A binder for this site on the sensory transduction regulator from Flavobacteriaceae faces a mixed surface, where strands, helices and loops set nonpolar groups beside charged ones. Burying hydrocarbon is generally favorable, but any polar group that loses its water needs a new partner.

The target sequence is: MKKLFLTLLFFTGTLYSFSQNMDNSLLGEILEKNADTLGGATGNWKLLYKETPMLCVTDQTNNRMRIISPITESSNLDKDLLLDSMTANFHSALDVKYAISNGILWSVYIHPLKELTPEQIESAISQVYYAATTFGTTFTSTELIFGGGAAKEKSEPKIIEEKTRKF

The starting nanobody (VHH) is: QVQLQESGGGLVQPGGSLRLSCAASGFDKYYLFMSWVRQAPGEGREWVSSIYAVGGYTYYADSVKGRFTIARDNVKNTLYLLMDSLKSDDTAVYYCARREVWDLISMSWGQGTQVTVSS

The predicted pose of the binder on its target:
Amino acid sequence: MKKLFLTLLFFTGTLYSFSQNMDNSLLGEILEKNADTLGGATGNWKLLYKETPMLCVTDQTNNRMRIISPITESSNLDKDLLLDSMTANFHSALDVKYAISNGILWSVYIHPLKELTPEQIESAISQVYYAATTFGTTFTSTELIFGGGAAKEKSEPKIIEEKTRKF
Amino acid sequence: QVQLQESGGGLVQPGGSLRLSCAASGFDKYYLFMSWVRQAPGEGREWVSSIYAVGGYTYYADSVKGRFTIARDNVKNTLYLLMDSLKSDDTAVYYCARREVWDLISMSWGQGTQVTVSS
């Protein structure tokens, strides 16, 4: 009596959920979807997000990206604004930071490019926006204000006019 | 490059009001700030007011604070200067100026509009 063992080979293909590596092509699509306007060149984008100007710059070779928004001239920063910005970098700015470069105060997001998801990029754009637009008040990268305190009154930037500076 | 064109200047009596406009041509809205600058006859240029693209922060020269209001309409790509309580000392050519986000040295300038305050 030969017992025929019918071995039903179930192809148990493990479905690996792969996150696609982020690159300039996919990043450009995400920026197009989220921006009011998108310009510049691949890897050096200019955008408006909720009427706020931003740059997105990538370096695919070194696996780096930035989303930055200019806030004001550094000459408009008094000691209190500077200290509040530094304090916010630890607490309320979350994944972004306030930083000075070339006489400009920026809202800055910096991350490795390949590891980013679409959702992280959308969050980064939003955080850069909120940190930029709440400068002088809450200094936060989200709509939420933790701790229940009243937001600071918006500070008017002070321009220190030099006698030799002409328009 | 963006082209700036001022309008709304004219002759007005002391204590009167004017509204200046500055229209920007082109699609490029990537600026750091826009300003009003004036030049009286025989004098250098005097900064009047600025508005920053981010946060809508505004700043005024002491000589105009409380009398002038700077505003922008980003949909129309237009800058305004609302001038109230005008004095003879406000007589000047008023220029619109713009600092680009990417060009931290250069300003774009309009052609100017004449404001004359006299009785």

Numbering runs sequentially along each chain and follows no antibody scheme. All structures and changes in binding are predictions, not measurements. Each mutant is made from and compared with the baseline, the best design so far.

Predicted affinity for the target improves after W102S, in the binder's CDR3 loop. The starting design cannot be placed reliably on the target, whereas the mutant settles with S102 just grazing target L55. Since serine contributes so little contact, the gain plausibly comes from removing an obstructive indole ring. W102S enters the baseline.

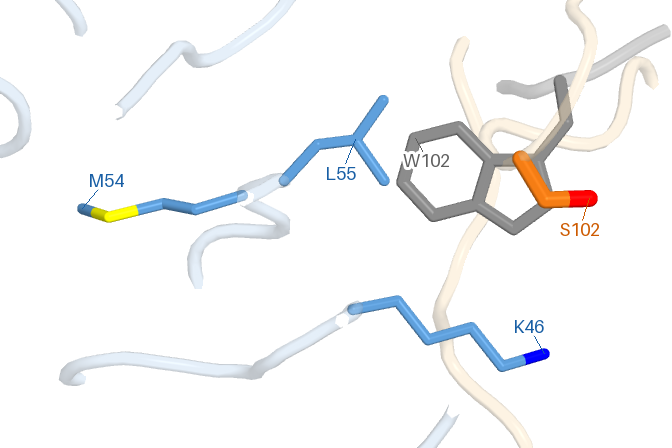
W102S is shown with target K46, M54 and L55, with the old side chain gray, the new one orange and target residues blue. Only one of the repeated predictions is pictured each time, with dashes for its possible hydrogen bonds; a bond that most other predictions lack is treated as absent in the text.

In predicted binding, the Y52E/T58V mutant falls far short of the baseline. In CDR2, Y52 lies against target T72 and E73 and hydrogen-bonds to E73 and N76, while T58 only brushes target I159. The mutant has no dependable pose. A carboxylate beside E73 may be repelled, though the two mutations are not separated.

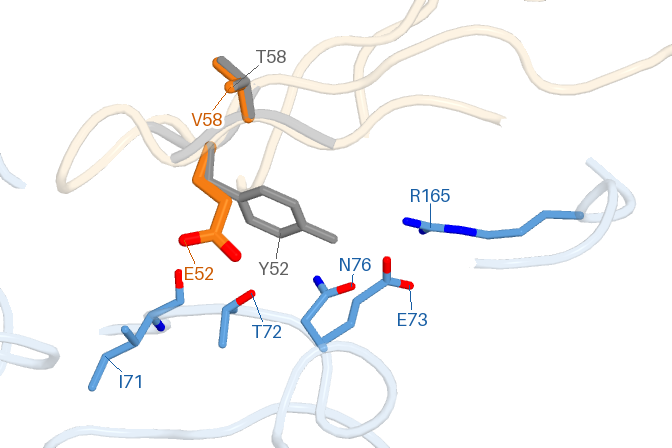
Y52E/T58V is laid onto the baseline pose, beside target T72, E73, N76 and R165.

Modeled next is Y59F with S102L, and the pair appears to impair binding severely. Before mutation, Y59 of CDR2 rests on target N76 and S102 skims target L55; afterward, no convincing complex forms. Either the missing hydroxyl or the renewed bulk at binder position 102 could be responsible.

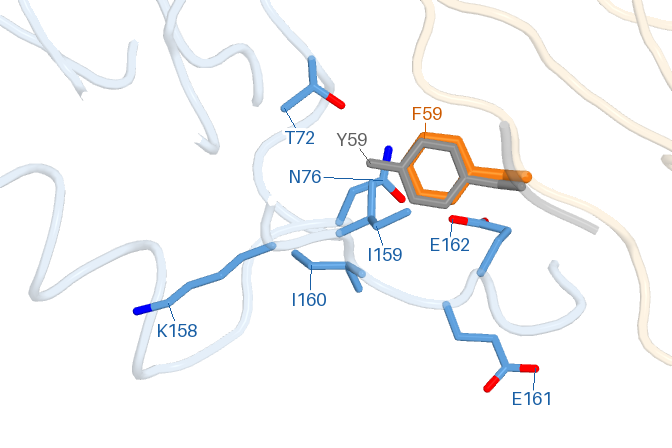
Y59F is shown with target N76, I159 and E162.

Next to the baseline, the Y52L mutant is predicted to bind far worse. Its placement is uncertain, and here the cause is a single mutation. Leucine is hydrophobic but has neither the flat ring that covers target T72 and E73 nor a hydroxyl for E73 and N76, which suggests that nonpolar bulk alone is insufficient.

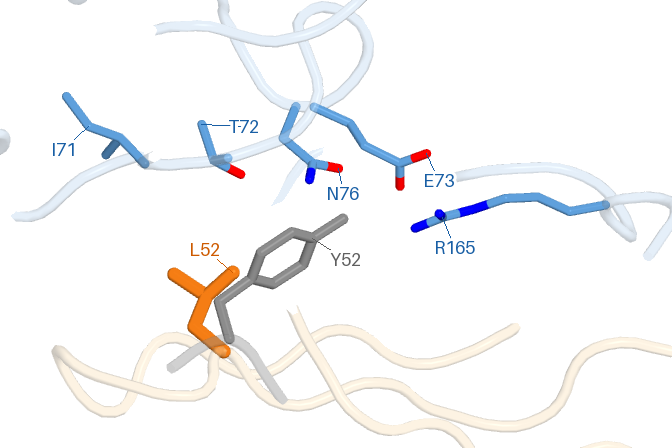
Y52L is laid onto the baseline pose, near target T72, E73 and N76.

Computed affinity drops sharply after Y30I with Y59I. In the baseline, Y30 of CDR1 hydrogen-bonds to target T37 and lies along K46, L47 and L48, while binder Y59 meets target N76. The mutant finds no reliable orientation. Short, branched isoleucines may fail to span the distances that the rings cover.

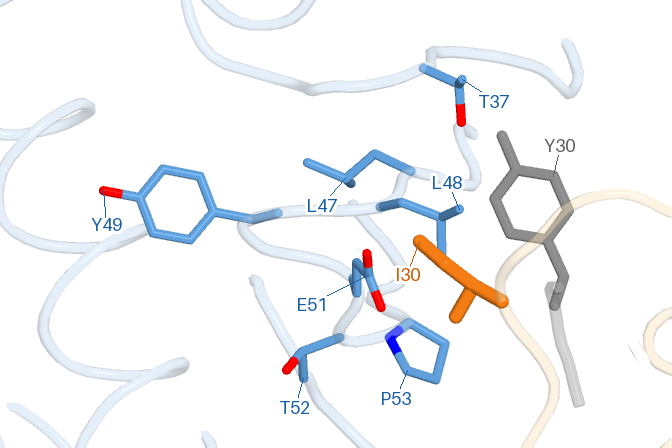
Y30I is laid onto the baseline pose, among target T37, L47, L48 and P53.

The D28Q/L104I mutant greatly underperforms the baseline in modeled binding. Binder D28 hardly reaches target K46, and binder L104 leans on target W106. Removing a charge from the first and moving a branch in the second leaves no trustworthy pose, a larger effect than these modest contacts explain.

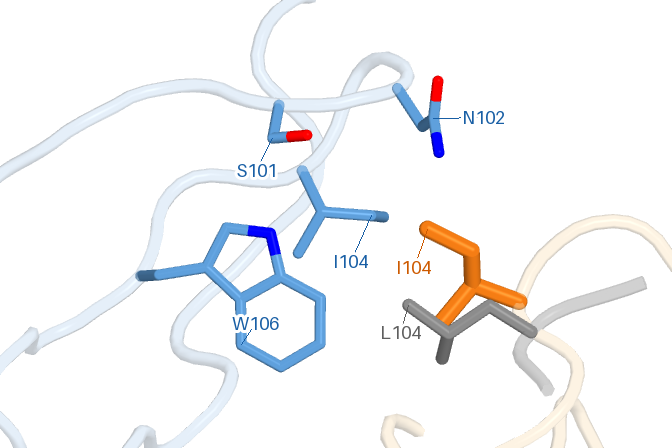
Binder L104I is shown with target N102, I104 and W106.

When Y30F and Y57R are modeled together, they appear to enhance binding. F30 gives up the hydrogen bond to target T37 but keeps K46, L47 and L48 and adds P53. In CDR2, Y57 hydrogen-bonds to the backbone of target F135, whereas R57 packs against that residue. The pose shifts, and binder V101 loses contact with target P53. Phenylalanine may suit the largely nonpolar strand surface, but neither mutation can be credited alone. Both are carried forward.

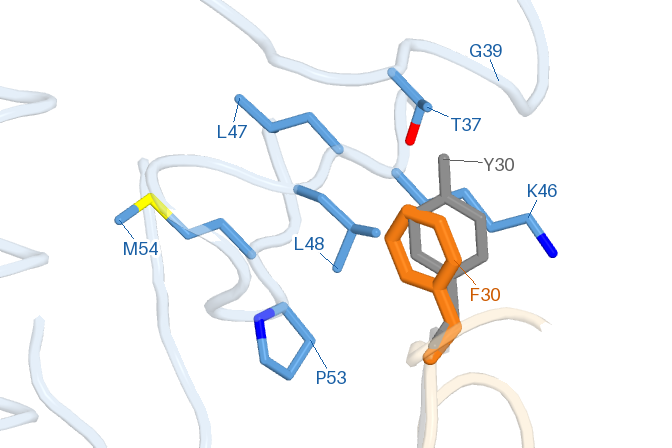
Y30F is shown with target T37, K46, L47, L48 and P53.

Compared with this new baseline, the F33S/I105D mutant is expected to bind better. F33 of CDR1 presses against target E73, which S33 scarcely touches, and binder position 105 has no lasting target contact in either form. Withdrawing a nonpolar ring may leave the E73 carboxylate better hydrated, although an indirect effect of D105 is also possible. Both mutations join the baseline.

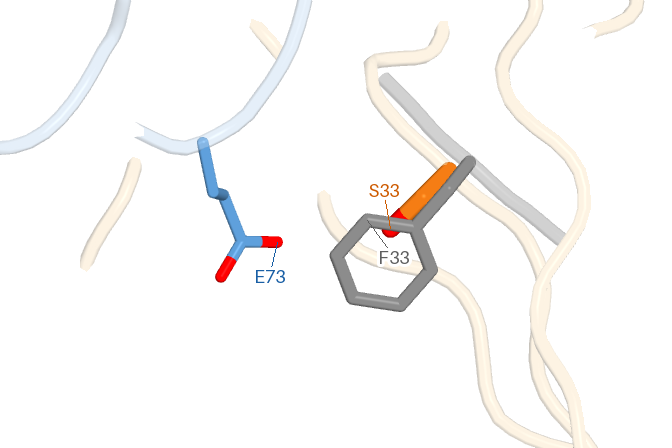
F33S is shown beside target E73.

Predicted affinity is reduced after A53P with M107I. Binder residue 53 sits against target P53 both before and after, and binder residue 107 remains at the fringe of target F167. These unchanged contacts do not account for the loss.

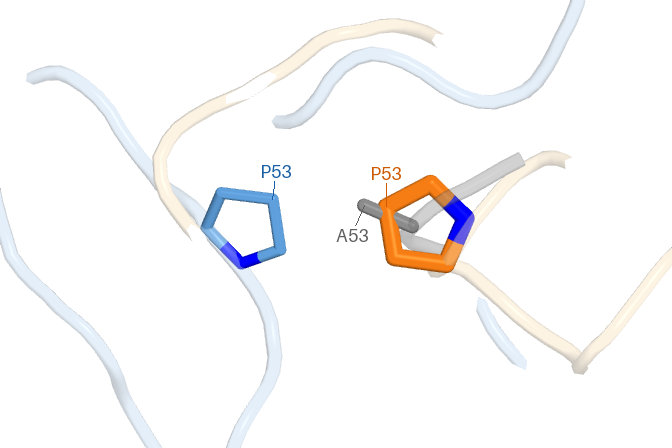
Binder A53P is shown beside target P53.

The V54I/L104W mutant trails the baseline in computed binding. V54 of CDR2 nestles among target T52, P53, P70, I71 and A132, and isoleucine trades I71 for T133. Binder W104 keeps leucine's contact with target I104 and adds N102 and W106. Touching more of the target need not help, perhaps because one or both larger side chains disturb a close fit.

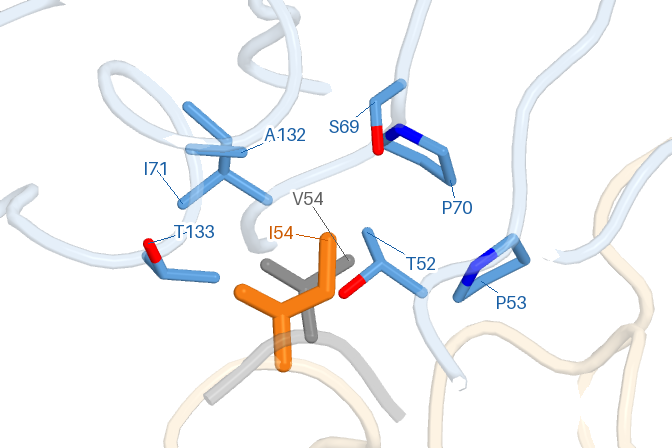
V54I is shown among target T52, P53, P70, I71, A132 and T133.

Modeling Y59F with V101T indicates greatly impaired binding. Y59 now reaches target N76, I159 and E162, but F59 retains only N76. T101 still contacts target L55 and P70, as valine does, yet brings a hydroxyl to these nonpolar partners. Lost contact with the target loop and the cost of burying a polar group may both contribute.

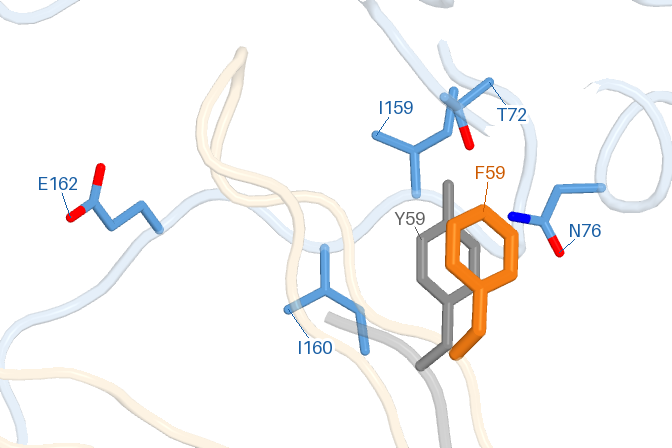
Y59F is shown near target T72, N76, I159 and E162.

The S102G mutant and the baseline are predicted to bind about equally well. Neither serine nor glycine keeps a steady hold on the target, and a new hydrogen bond from binder N74 to target E51 brings no evident advantage. The serine hydroxyl therefore seems dispensable, consistent with small size being what matters here. The baseline keeps S102.

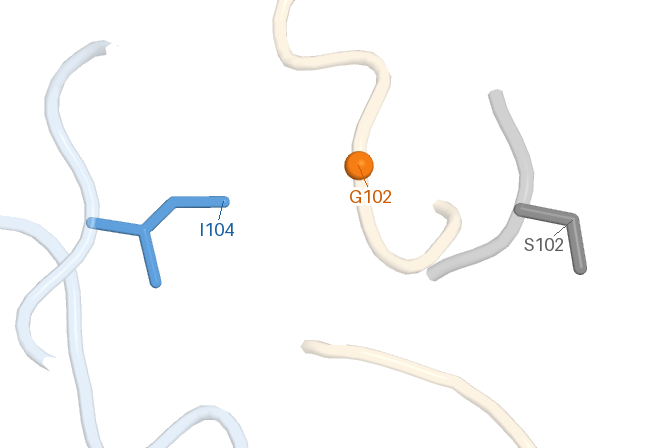
S102G is shown near target I104, with the old binder laid onto the new pose.

Modeled affinity falls after A53P alone. Contact with target P53 persists, but binder K29 loses its salt bridge to target E51, while binder N74 gains a hydrogen bond to that glutamate. Proline restricts the backbone and removes its amide hydrogen, so it may alter how the neighboring loops sit. It could also account for the earlier loss with M107I.

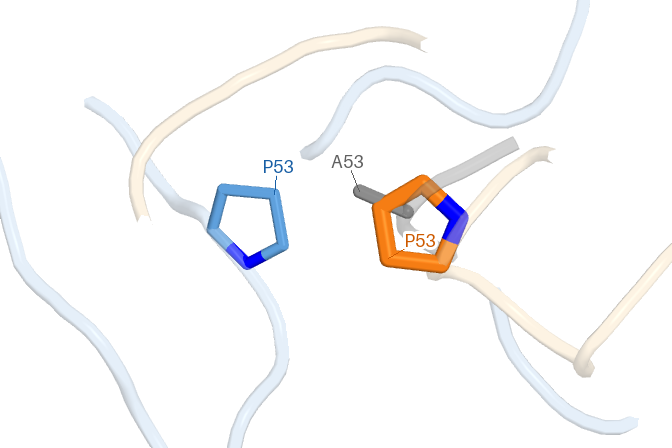
The single binder mutation A53P is shown against target P53.

The Y52D/Y59L mutant underperforms the baseline in predicted binding. D52 contacts and hydrogen-bonds to target T72 but forfeits tyrosine's bonds to E73, N76 and, in this baseline, R165. L59 keeps target N76 while losing I159 and E162. Elsewhere, binder L32, R99 and L104 gain contacts as A53, V54 and V101 lose some. The rearrangement apparently cannot compensate for the missing tyrosines.

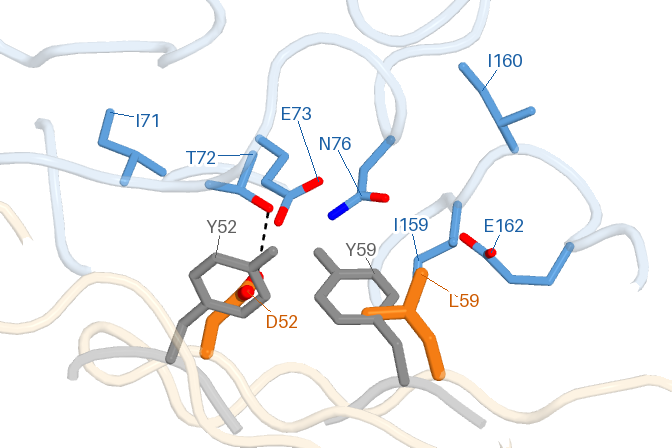
Y52D and Y59L are shown with target T72, E73, N76, I159 and E162.

Modeled in this case is Y52F with V101W, which appears to weaken binding. F52 preserves the packing against target T72 and E73, but the hydrogen bonds disappear with the hydroxyl. W101 extends beyond target L55 and P70 to P53 and M54. The lost polar bonds are a plausible cause, though crowding by tryptophan cannot be excluded.

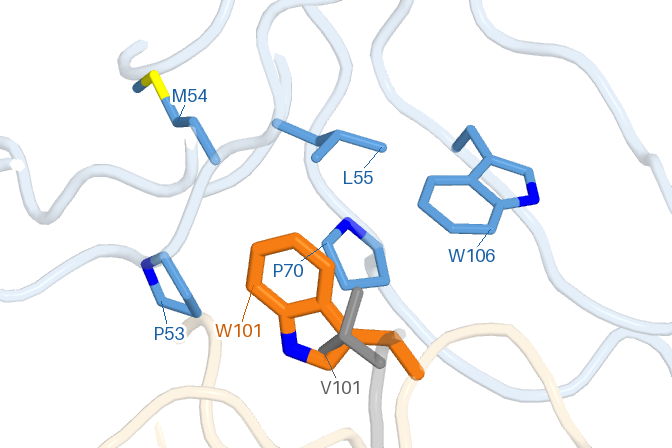
V101W is shown with target P53, M54, L55, P70 and W106.

Beside the baseline, the F30M/L32V mutant is computed to bind about as well. M30 keeps target K46 and P53 and exchanges M54 and L55 for L47 and L48. Binder residue 32 moves from target E73 to P70 and I104. Binder R99 also gains a hydrogen bond to the backbone of target N102 and contact with target I104, while binder L104 reaches N102. This surface seems to accept alternative nonpolar arrangements, and the baseline stays as it is.

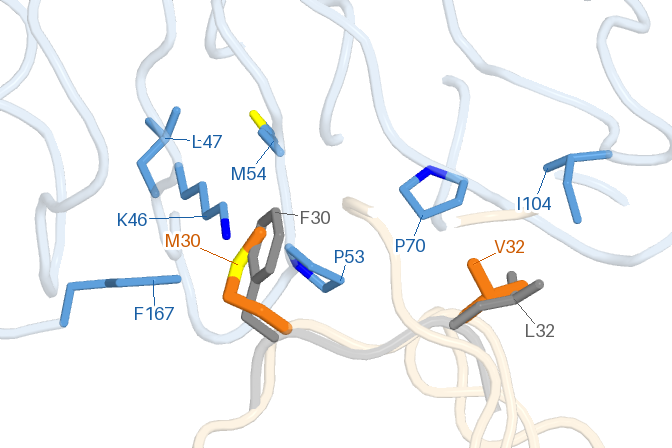
F30M and L32V are shown with target K46, L47, P53, M54, P70 and I104.

Expected affinity is greatly reduced after V54Y with R99M. V54 is closely surrounded by target residues, including P53, P70 and A132, whereas R99 only skirts target E73, K166 and F167. The mutant cannot be positioned with confidence. Tyrosine may overfill the space that valine occupies, although losing arginine's charge could matter too.

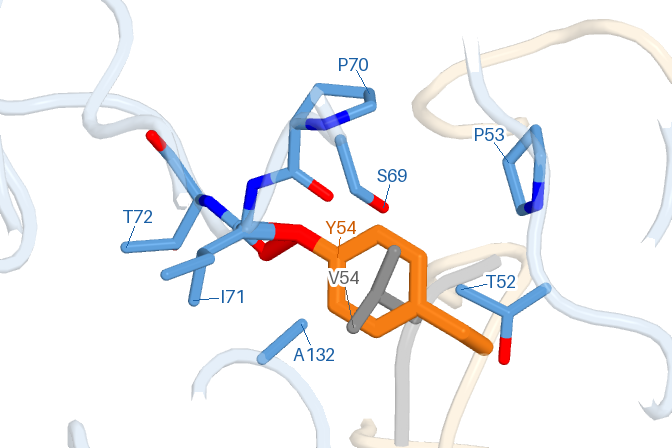
V54Y is shown among target T52, P53, P70, I71 and A132.

The D28E/A53Y mutant lags far behind the baseline in predicted binding. E28 loses aspartate's slight contact with target K46. Y53 keeps target P53, lies against E51 and hydrogen-bonds to its backbone, but binder K29 parts from target L48 and binder V54 from target I71. The large ring may gain its contacts by displacing its neighbors, though its effect is not isolated.

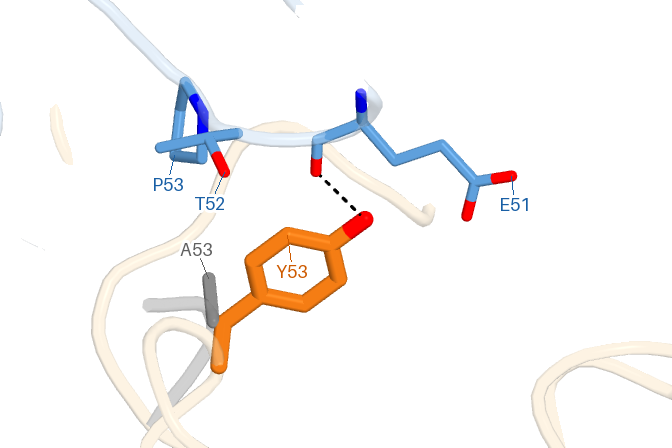
A53Y is shown with target E51, T52 and P53.

The best design in the series carries Y30F, F33S, Y57R, W102S and I105D. It is predicted to bind far better than the start, with moderate confidence in the modeled interface.

Its sequence is: QVQLQESGGGLVQPGGSLRLSCAASGFDKFYLSMSWVRQAPGEGREWVSSIYAVGGRTYYADSVKGRFTIARDNVKNTLYLLMDSLKSDDTAVYYCARREVSDLDSMSWGQGTQVTVSS

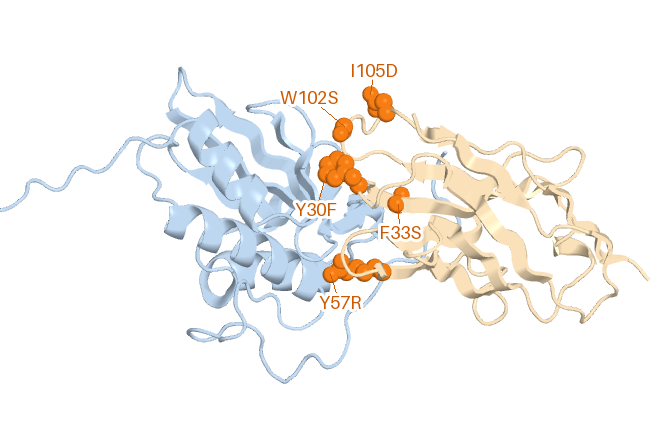
The final complex is shown with the target pale blue, the binder pale orange and side chains that differ from the start as orange spheres.

The predictions favor an interface built around CDR2. They prefer tyrosine at binder position 52, for packing and for hydrogen bonds to target E73, N76 and R165, and tyrosine at 59, to reach target N76, I159 and E162. Small nonpolar residues, A53 and V54, suit the surface around target P53 and P70. In the final model, binder R57 also hydrogen-bonds to the backbone of target A132 and F135.

Around this center, the models favor phenylalanine or methionine at binder position 30, with aliphatic V101 and L104, against the target strands. Binder K29 and K65 form salt bridges with target E51 and E161, and framework V37, W47 and W109 meet target F167, although no mutant tests these positions. Small side chains are favored at binder position 102 and, less certainly, at 33. The changes to avoid are proline at 53, leucine at 52 and tryptophan at 102. On the weaker evidence of paired mutations, the predictions also discourage enlarging binder residues 53 or 54 and removing the hydroxyl from Y52 or Y59.